# Nanobody substitutions against a DUF6894 domain

The target was a DUF6894 domain-containing protein from the Rhizobium/Agrobacterium group.

Target sequence: MPSYYFHVRSSGLRYDDKEGSELKNNDAALSEAEMSAREVSADRLRRGLPNDEALFEVQDASGSLVGTVPFPRMSG

Starting nanobody (both chains are numbered sequentially): QVQLVETGGGLVQAGGSLRLSCAASGSDSMIFTMGWFRQAPGKEREFVATINWVLGRTYYADSVKGRFTISRDNGKNMVYLQMHSLKPEDTAIYYCAAVQGLDVTDASDFDYWGQGTQVTVSS

Predicted complex (target, then binder):
């Protein structure tokens, strides 16, 4: 299965995903990023914490950008 | 400023089990790796296990694979280390640690540390 890398930009910084995940295709990688972003935001909302402006930069194994996925801002 | 408080340490016989807990507070970032390191007297602090908050990935030192499980409690900002089949060489002070970053396993890259909890495994 192809490898995908889920780099995160938050508060003006980029955090590199050096391990990667093996996923079926580009659509599966973008769906994984969306689910993860929603789960993180929901956890923070349950704790009464503000969400930072953040997003995933999803890349394939060649370093090509597959897409970006924002972390949603959620209201309680 | 992140504050980390460990609980659950103690004395246990070889082959026994113990669960460590780490409560985190004061974090204003959503990008975290949390984990456990240990230090026996006269040795360097050693990686045990980490969990990536964003991606849910876990990593284990080879010496603990299959015996230790790291986990988190959704919404409580808690990290746990469940230890089974304990051996005398697991005796150490166990530190909870945290950093803003993904998939970090090197102790020198961690910014926040708890005070540690003693685990002693007797023969």
């Amino acid at each position: 299965m192809p490898s995908y890398y889920f780099h995160v930009r938050s508060s003006g910084l980029r955090y590199d995903d050096k391990e990667g995940s093996e996923l079926k295709n580009n659509d599966a990688a973008l769906s994984e990023a969306e689910m993860s972003a929603r789960e993180v935001s929901a956890d923070r909302l349950r704790r009464g914490l503000p969400n930072d402006e953040a997003l995933f930069e999803v890349q394939d194994a060649s370093g090509s950008l597959v897409g970006t996925v924002p972390f949603p801002r959620m209201s309680g | 400023q992140v504050q980390l408080v460990e609980t659950g340490g103690g004395l246990v016989q070889a082959g026994g089990s113990l669960r460590l807990s780490c409560a985190a507070s004061g974090s204003d970032s959503m990008i975290f790796t949390m984990g456990w390191f240990r230090q026996a007297p006269g040795k360097e602090r050693e990686f045990v296990a980490t969990i990536n908050w964003v991606l849910g990935r876990t990593y284990y030192a080879d010496s603990v694979k299959g015996r230790f499980t790291i986990s988190r409690d959704n919404g409580k900002n808690m990290v746990y280390l469940q230890m089974h089949s304990l051996k005398p060489e697991d005796t150490a002070i166990y530190y909870c640690a945290a950093v803003q970053g993904l998939d970090v396993t090197d102790a020198s890259d961690f910014d926040y540390w708890g005070q540690g909890t003693q685990v002693t495994v007797s023969s």

All structures and binding outcomes here are a computer model's predictions, not measurements.

## CDR1 position 29 and CDR2 position 57

Candidate 1 combined S29T and R57N, and predicted binding was much weaker than for the starting design. The binder's Ser29 had only grazed target Arg44, whereas its Arg57 had formed a salt bridge with target Asp17, hydrogen-bonded to Ser21 and the Gly20 backbone, and rested against Glu19. The model could not place the variant reliably. Asparagine lacks arginine's reach and charge, a plausible cause, although the two substitutions were not separated.

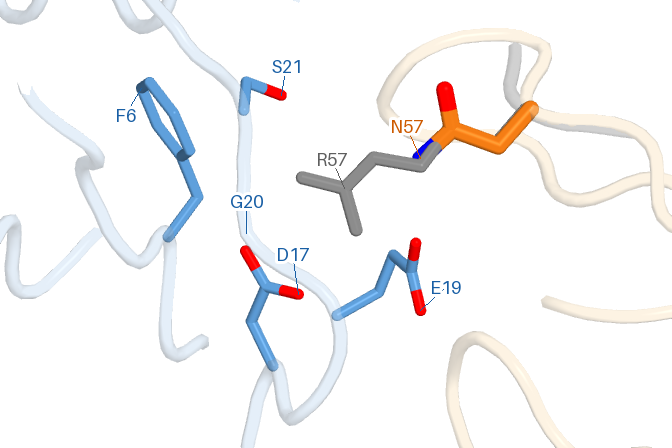
R57N laid onto the earlier pose, with the old side chain gray, the new one orange, and target residues including Asp17, Gly20 and Ser21 blue. These views use one predicted model apiece and draw its polar contacts as dashes; the text follows the consensus of the predictions, so the two can differ.

Candidate 2, with S29N and R57Y, also scored far below the starting design. Again, no dependable pose emerged. Tyrosine is long and can donate a hydrogen bond, but it offers no positive charge to the target's Asp17.

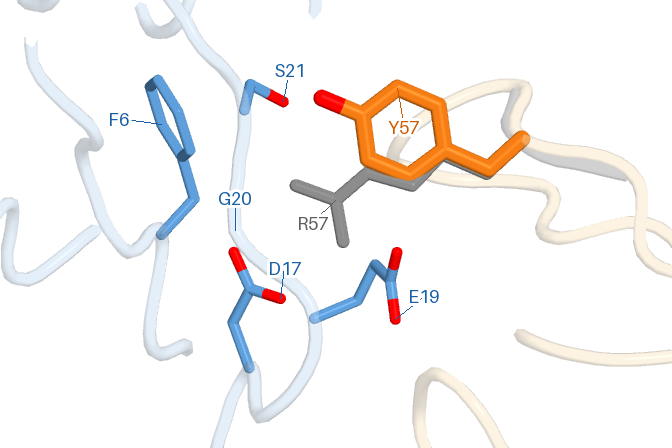
R57Y laid onto the earlier pose, near target Asp17, Glu19, Gly20 and Ser21.

With S29E and T105R, candidate 3 was more likely to bind, by the model. The binder's Glu29 made a backbone hydrogen bond to target Arg44, and Arg105 in CDR3 formed a salt bridge with target Glu19, where threonine had made no lasting contact. Elsewhere, binder Gly75 gained a backbone hydrogen bond to target Asp43 and Leu102 reached target Val8, while Val54 lost its backbone bond to target Ser36. Both new charges complemented their surroundings, so either could have helped. Both were kept in what became the best design so far.

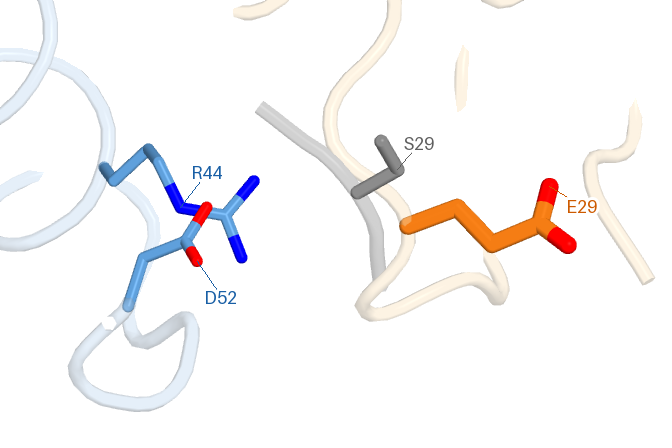
S29E beside target Arg44 and Asp52.

## CDR1 and CDR2 along the nonpolar patch and acidic loop

Predicted affinity decreased in candidate 4, which carried V54I and D103G. In CDR2, Val54 had touched target Val40 and Phe56, and isoleucine retained only Phe56. In CDR3, glycine removed a negative charge near target Asp17 and made a backbone hydrogen bond with Glu19, while binder Leu102 and Asp109 engaged target Lys18. However, the binder lost the Arg57 salt bridge, along with Leu55's contact with target Phe56 and Asp28's with target Pro50. Those losses may have outweighed the gains.

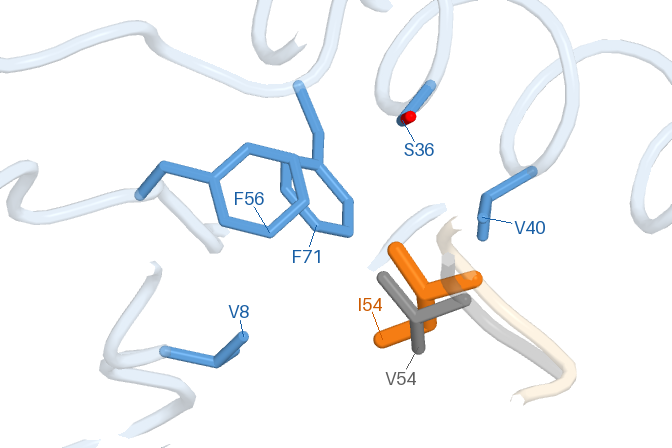
V54I among target Val40, Phe56 and Phe71.

Candidate 5 introduced M30L and L55A, which were predicted to weaken binding greatly. The binder's Met30 had lain against target Val40, Arg44, Asp52, Ala54 and Phe71, and its Leu55 against target Phe6 and Phe56. The variant's position on the target was uncertain. Leucine is branched and less adaptable than methionine, and alanine covers little of an aromatic ring, so either could have loosened the fit.

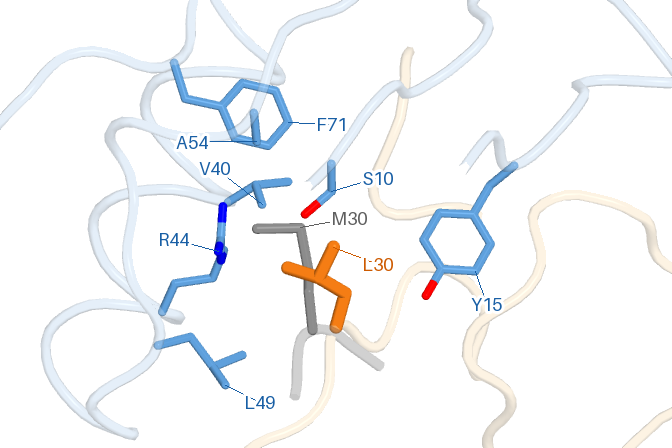
M30L with target Val40, Arg44, Ala54 and Phe71.

Candidate 6 paired R57I with Y59T and scored far below the best design so far. The model found no convincing arrangement for it. Isoleucine can supply neither Arg57's salt bridge nor its side-chain hydrogen bonds, and threonine is much smaller than the Tyr59 ring that had leaned on target Glu19. Both changes probably suited this acidic loop poorly.

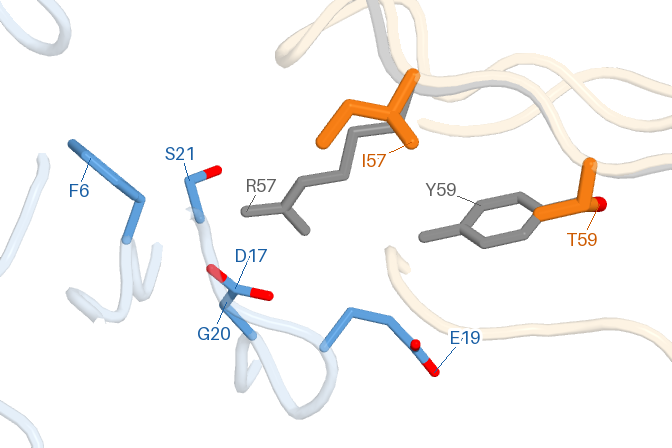
R57I and Y59T laid onto the earlier pose, near target Asp17, Glu19 and Ser21.

F32Y and R57D made candidate 7 much less likely to bind, by the model. The binder's Phe32, in CDR1, had contacted target Val8 and Tyr15, but the variant could not be positioned with any certainty. Aspartate at 57 would face target Asp17 with the same charge, inviting repulsion. The effect of tyrosine's added hydroxyl could not be judged separately.

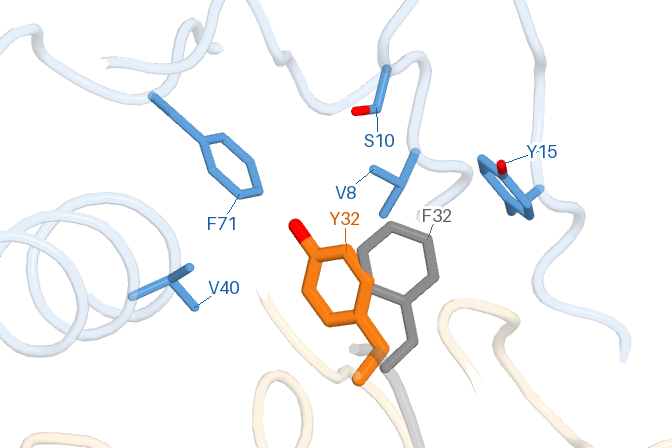
F32Y laid onto the earlier pose, near target Val8, Ser10 and Tyr15.

In candidate 8, M30I alone decreased predicted affinity. Isoleucine still met target Arg44 and Asp52 but gave up Val40, Ala54 and Phe71, the nonpolar part of methionine's site. This suggested that being hydrophobic was not enough, and that a long, unbranched side chain was better able to reach in.

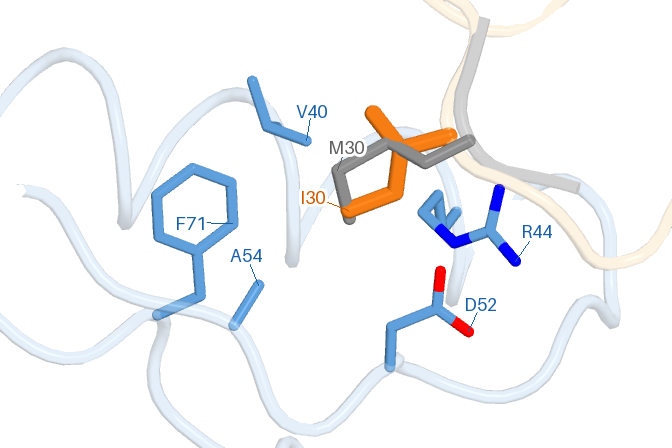
M30I among target Val40, Arg44, Asp52, Ala54 and Phe71.

Candidate 9 carried Y59W and G101N, and its predicted binding was weaker. Tryptophan rested on target Glu19 as tyrosine had. In CDR3, Asn101 brushed target Tyr15 and Asp16, where glycine had brushed only Tyr15. These similar contacts did not explain the decline.

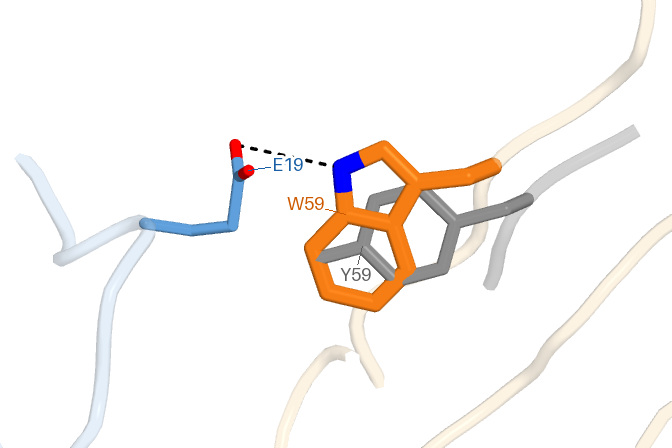
Y59W beside target Glu19.

## CDR3 and the neighboring loops at the target's strands and helix

Q100R, the only substitution in candidate 10, was predicted to strengthen binding. The binder's Gln100 had lain against target Tyr15. Arginine kept that contact and added hydrogen bonds to Tyr15 and Ser10, probably because its longer side chain carried hydrogen-bond donors within reach of both hydroxyls. This became the best design so far.

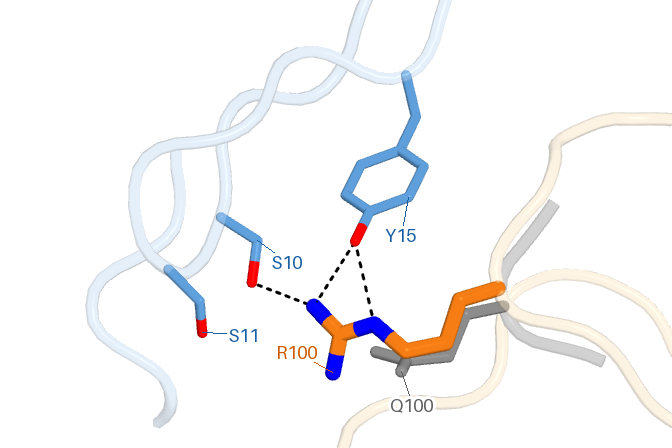
Q100R with target Ser10, Ser11 and Tyr15.

Candidate 11 combined W53L and V54I, and predicted affinity increased greatly. The binder's bulky Trp53 had only skimmed target Val40, Asp43 and Arg47, and leucine skimmed just Val40. Next door, Ile54 kept valine's contacts with target Phe56 and Phe71 and added Val40. Removing a poorly used ring may have let isoleucine fill the nonpolar patch more fully. V54I had also appeared in the lower-scoring candidate 4, so its value may depend on its neighbors, and neither substitution could take sole credit. Both were carried forward in the best design so far.

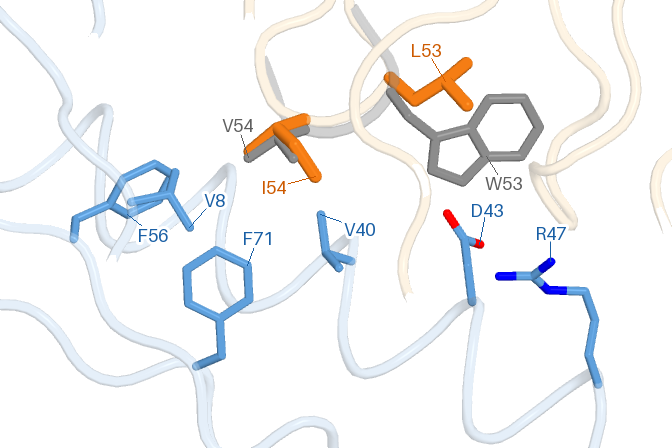
W53L and V54I with target Val40, Asp43, Arg47, Phe56 and Phe71.

Candidate 12 made the single substitution E29R and scored far below the best design so far. By this stage the binder's Glu29 only grazed target Arg44, and arginine made similarly light contact with Arg44 and Asp52. The contacts explained little, but a positive charge near the target's arginine-rich helix may have been repelled.

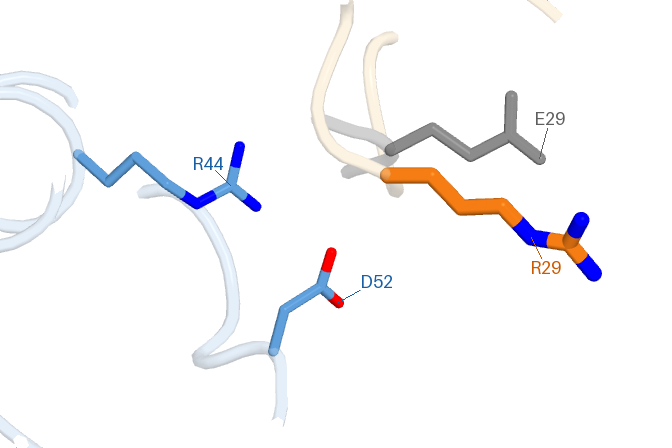
E29R beside target Arg44 and Asp52.

With D103E, candidate 13 was far less likely to bind, by the model. Like aspartate, glutamate touched target Glu19 and sat near the similarly charged Asp17, while binder Leu102 gained a contact with target Asp16. The contacts did not account for so large a drop from one added methylene group.

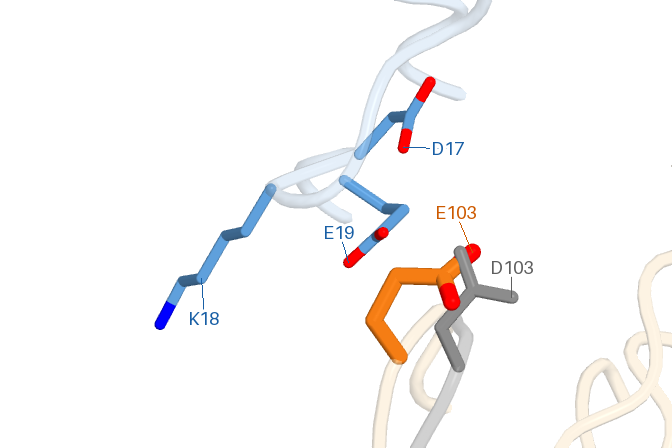
D103E near target Asp17, Lys18 and Glu19.

Predicted binding was much weaker for candidate 14, which carried D28T and R100Q. In CDR1, Asp28 had made a backbone hydrogen bond to target Arg44 and touched Pro50, whereas threonine merely brushed Arg47 and Leu49. Gln100 hydrogen-bonded to target Tyr15 but not Ser10. Binder Glu29 picked up target Arg44 and Leu49, and Met30 picked up Tyr15, yet both Met30 and Ile54 lost target Phe71. Undoing Q100R probably contributed, and CDR1 appeared to have shifted as well.

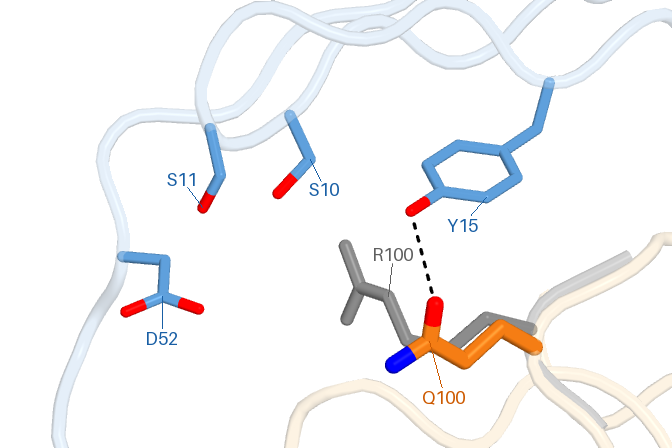
R100Q with target Ser10, Ser11 and Tyr15.

Candidate 15 introduced F32W and D103Y, and predicted affinity decreased sharply. Tryptophan extended the binder's contact from target Tyr15 to Val8 and Ser10. Tyr103 left the vicinity of target Asp17 and Glu19 for Lys18. Meanwhile, binder Ile54 lost target Phe71, and Arg57 and Arg100 lost their hydrogen bonds to target Gly20 and Tyr15, respectively. The larger rings may have made their own contacts at the expense of established ones.

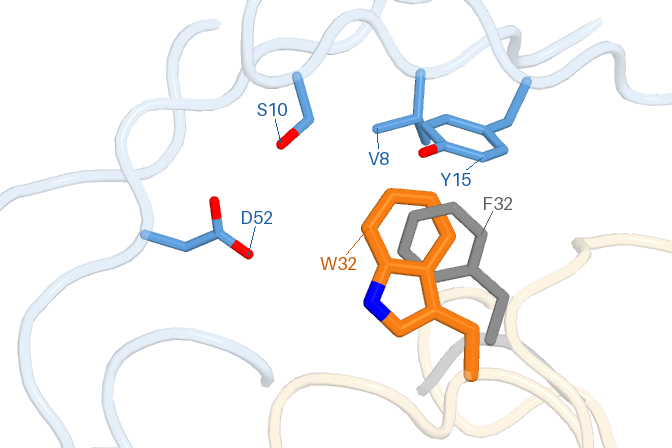
F32W with target Val8, Ser10 and Tyr15.

M34A left predicted binding essentially unchanged in candidate 16. Neither methionine nor alanine at this CDR1 position contacted the target consistently, which fitted the neutral outcome. The substitution was not kept.

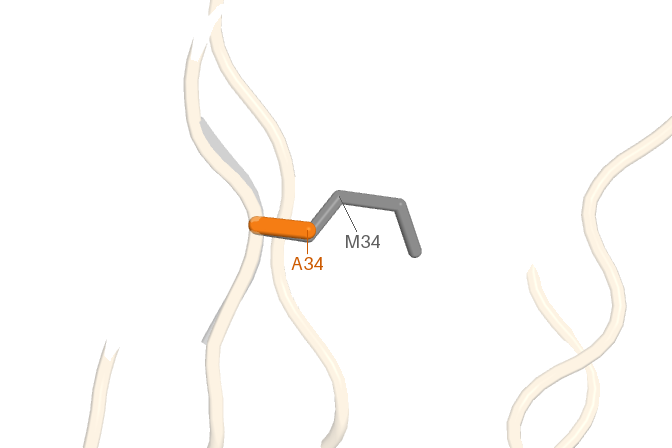
M34A, with no target residue close enough to be drawn.

Candidate 17, with L53Y and L102Y, scored far below the best design so far. Tyr53 gained a hydrogen bond to target Asp43. Tyr102 kept leucine's contacts with target Val8, Tyr15 and Asp17, added Asp16, and hydrogen-bonded to the Phe6 backbone. The only contact lost elsewhere was binder Arg100's hydrogen bond to target Tyr15. Crowding by the rings was possible, but the contacts did not explain the size of the decline.

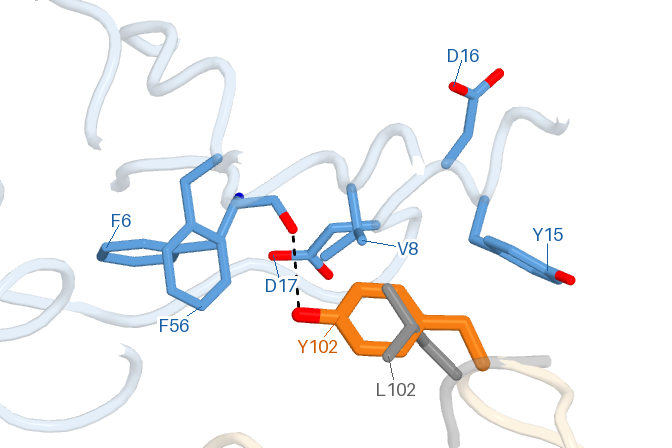
L102Y among target Phe6, Val8, Tyr15, Asp16 and Asp17.

In candidate 18, D28T and L55V were predicted to weaken binding greatly. The model settled on no reliable pose. Threonine had already accompanied the loss of position 28's contacts with target Arg44 and Pro50 in candidate 14, and valine may have been too short to span target Phe6 and Phe56 as Leu55 did. Their separate effects remained unknown.

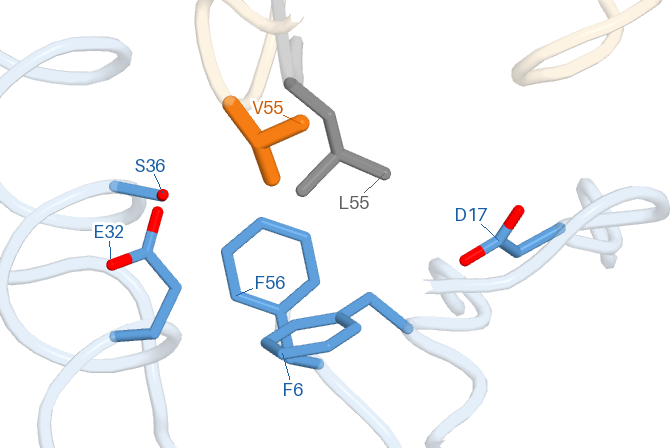
L55V near target Phe6, Ser36 and Phe56.

## What this target wants from a binder

The best design overall was candidate 11, which differed from the start by S29E, W53L, V54I, Q100R and T105R. Its predicted binding was much stronger than the starting design's, and the model was confident in its interface.

Final sequence: QVQLVETGGGLVQAGGSLRLSCAASGSDEMIFTMGWFRQAPGKEREFVATINLILGRTYYADSVKGRFTISRDNGKNMVYLQMHSLKPEDTAIYYCAAVRGLDVRDASDFDYWGQGTQVTVSS

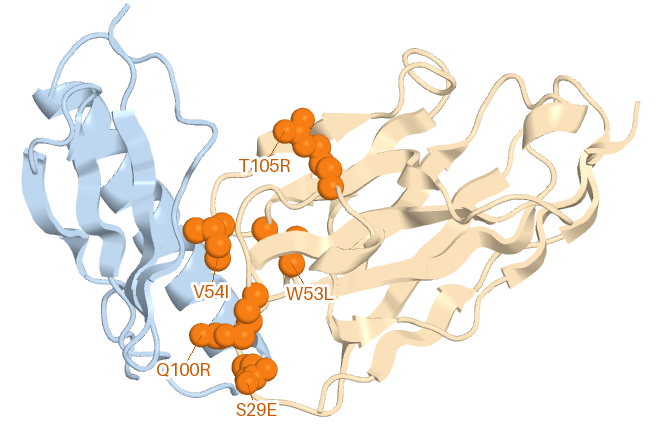
The final complex, with the target pale blue, the binder pale orange and the side chains that differ from the start as orange spheres.

The predictions favored well-fitted nonpolar side chains over the target's Phe6, Val40, Phe56 and Phe71: flexible methionine at binder position 30, leucine at 55, and isoleucine at 54 together with leucine at 53. Binder Phe32 and Leu102 covered target Tyr15, with Leu102 also reaching Val8.

Around those contacts, the predictions favored arginines. Binder Arg57 paired with target Asp17, Arg105 paired with Glu19 alongside Tyr59, and Arg100 hydrogen-bonded to Ser10 and Tyr15. Every candidate that replaced Arg57 scored far lower, although each carried a second substitution. Near the target's Arg44, the favored design had acidic residues at 28 and 29, and its framework Asn77 rested on target Arg47.

The clearest things to avoid, by the model, were isoleucine at 30, arginine at 29 and glutamate at 103, each tested alone. Paired substitutions also argued against shortening Leu55, replacing Asp28 with threonine, or placing larger rings at 32, 53, 59 or 102. Asp103 was best left in place despite its like-charged neighbor, since no candidate that replaced it was predicted to bind as well.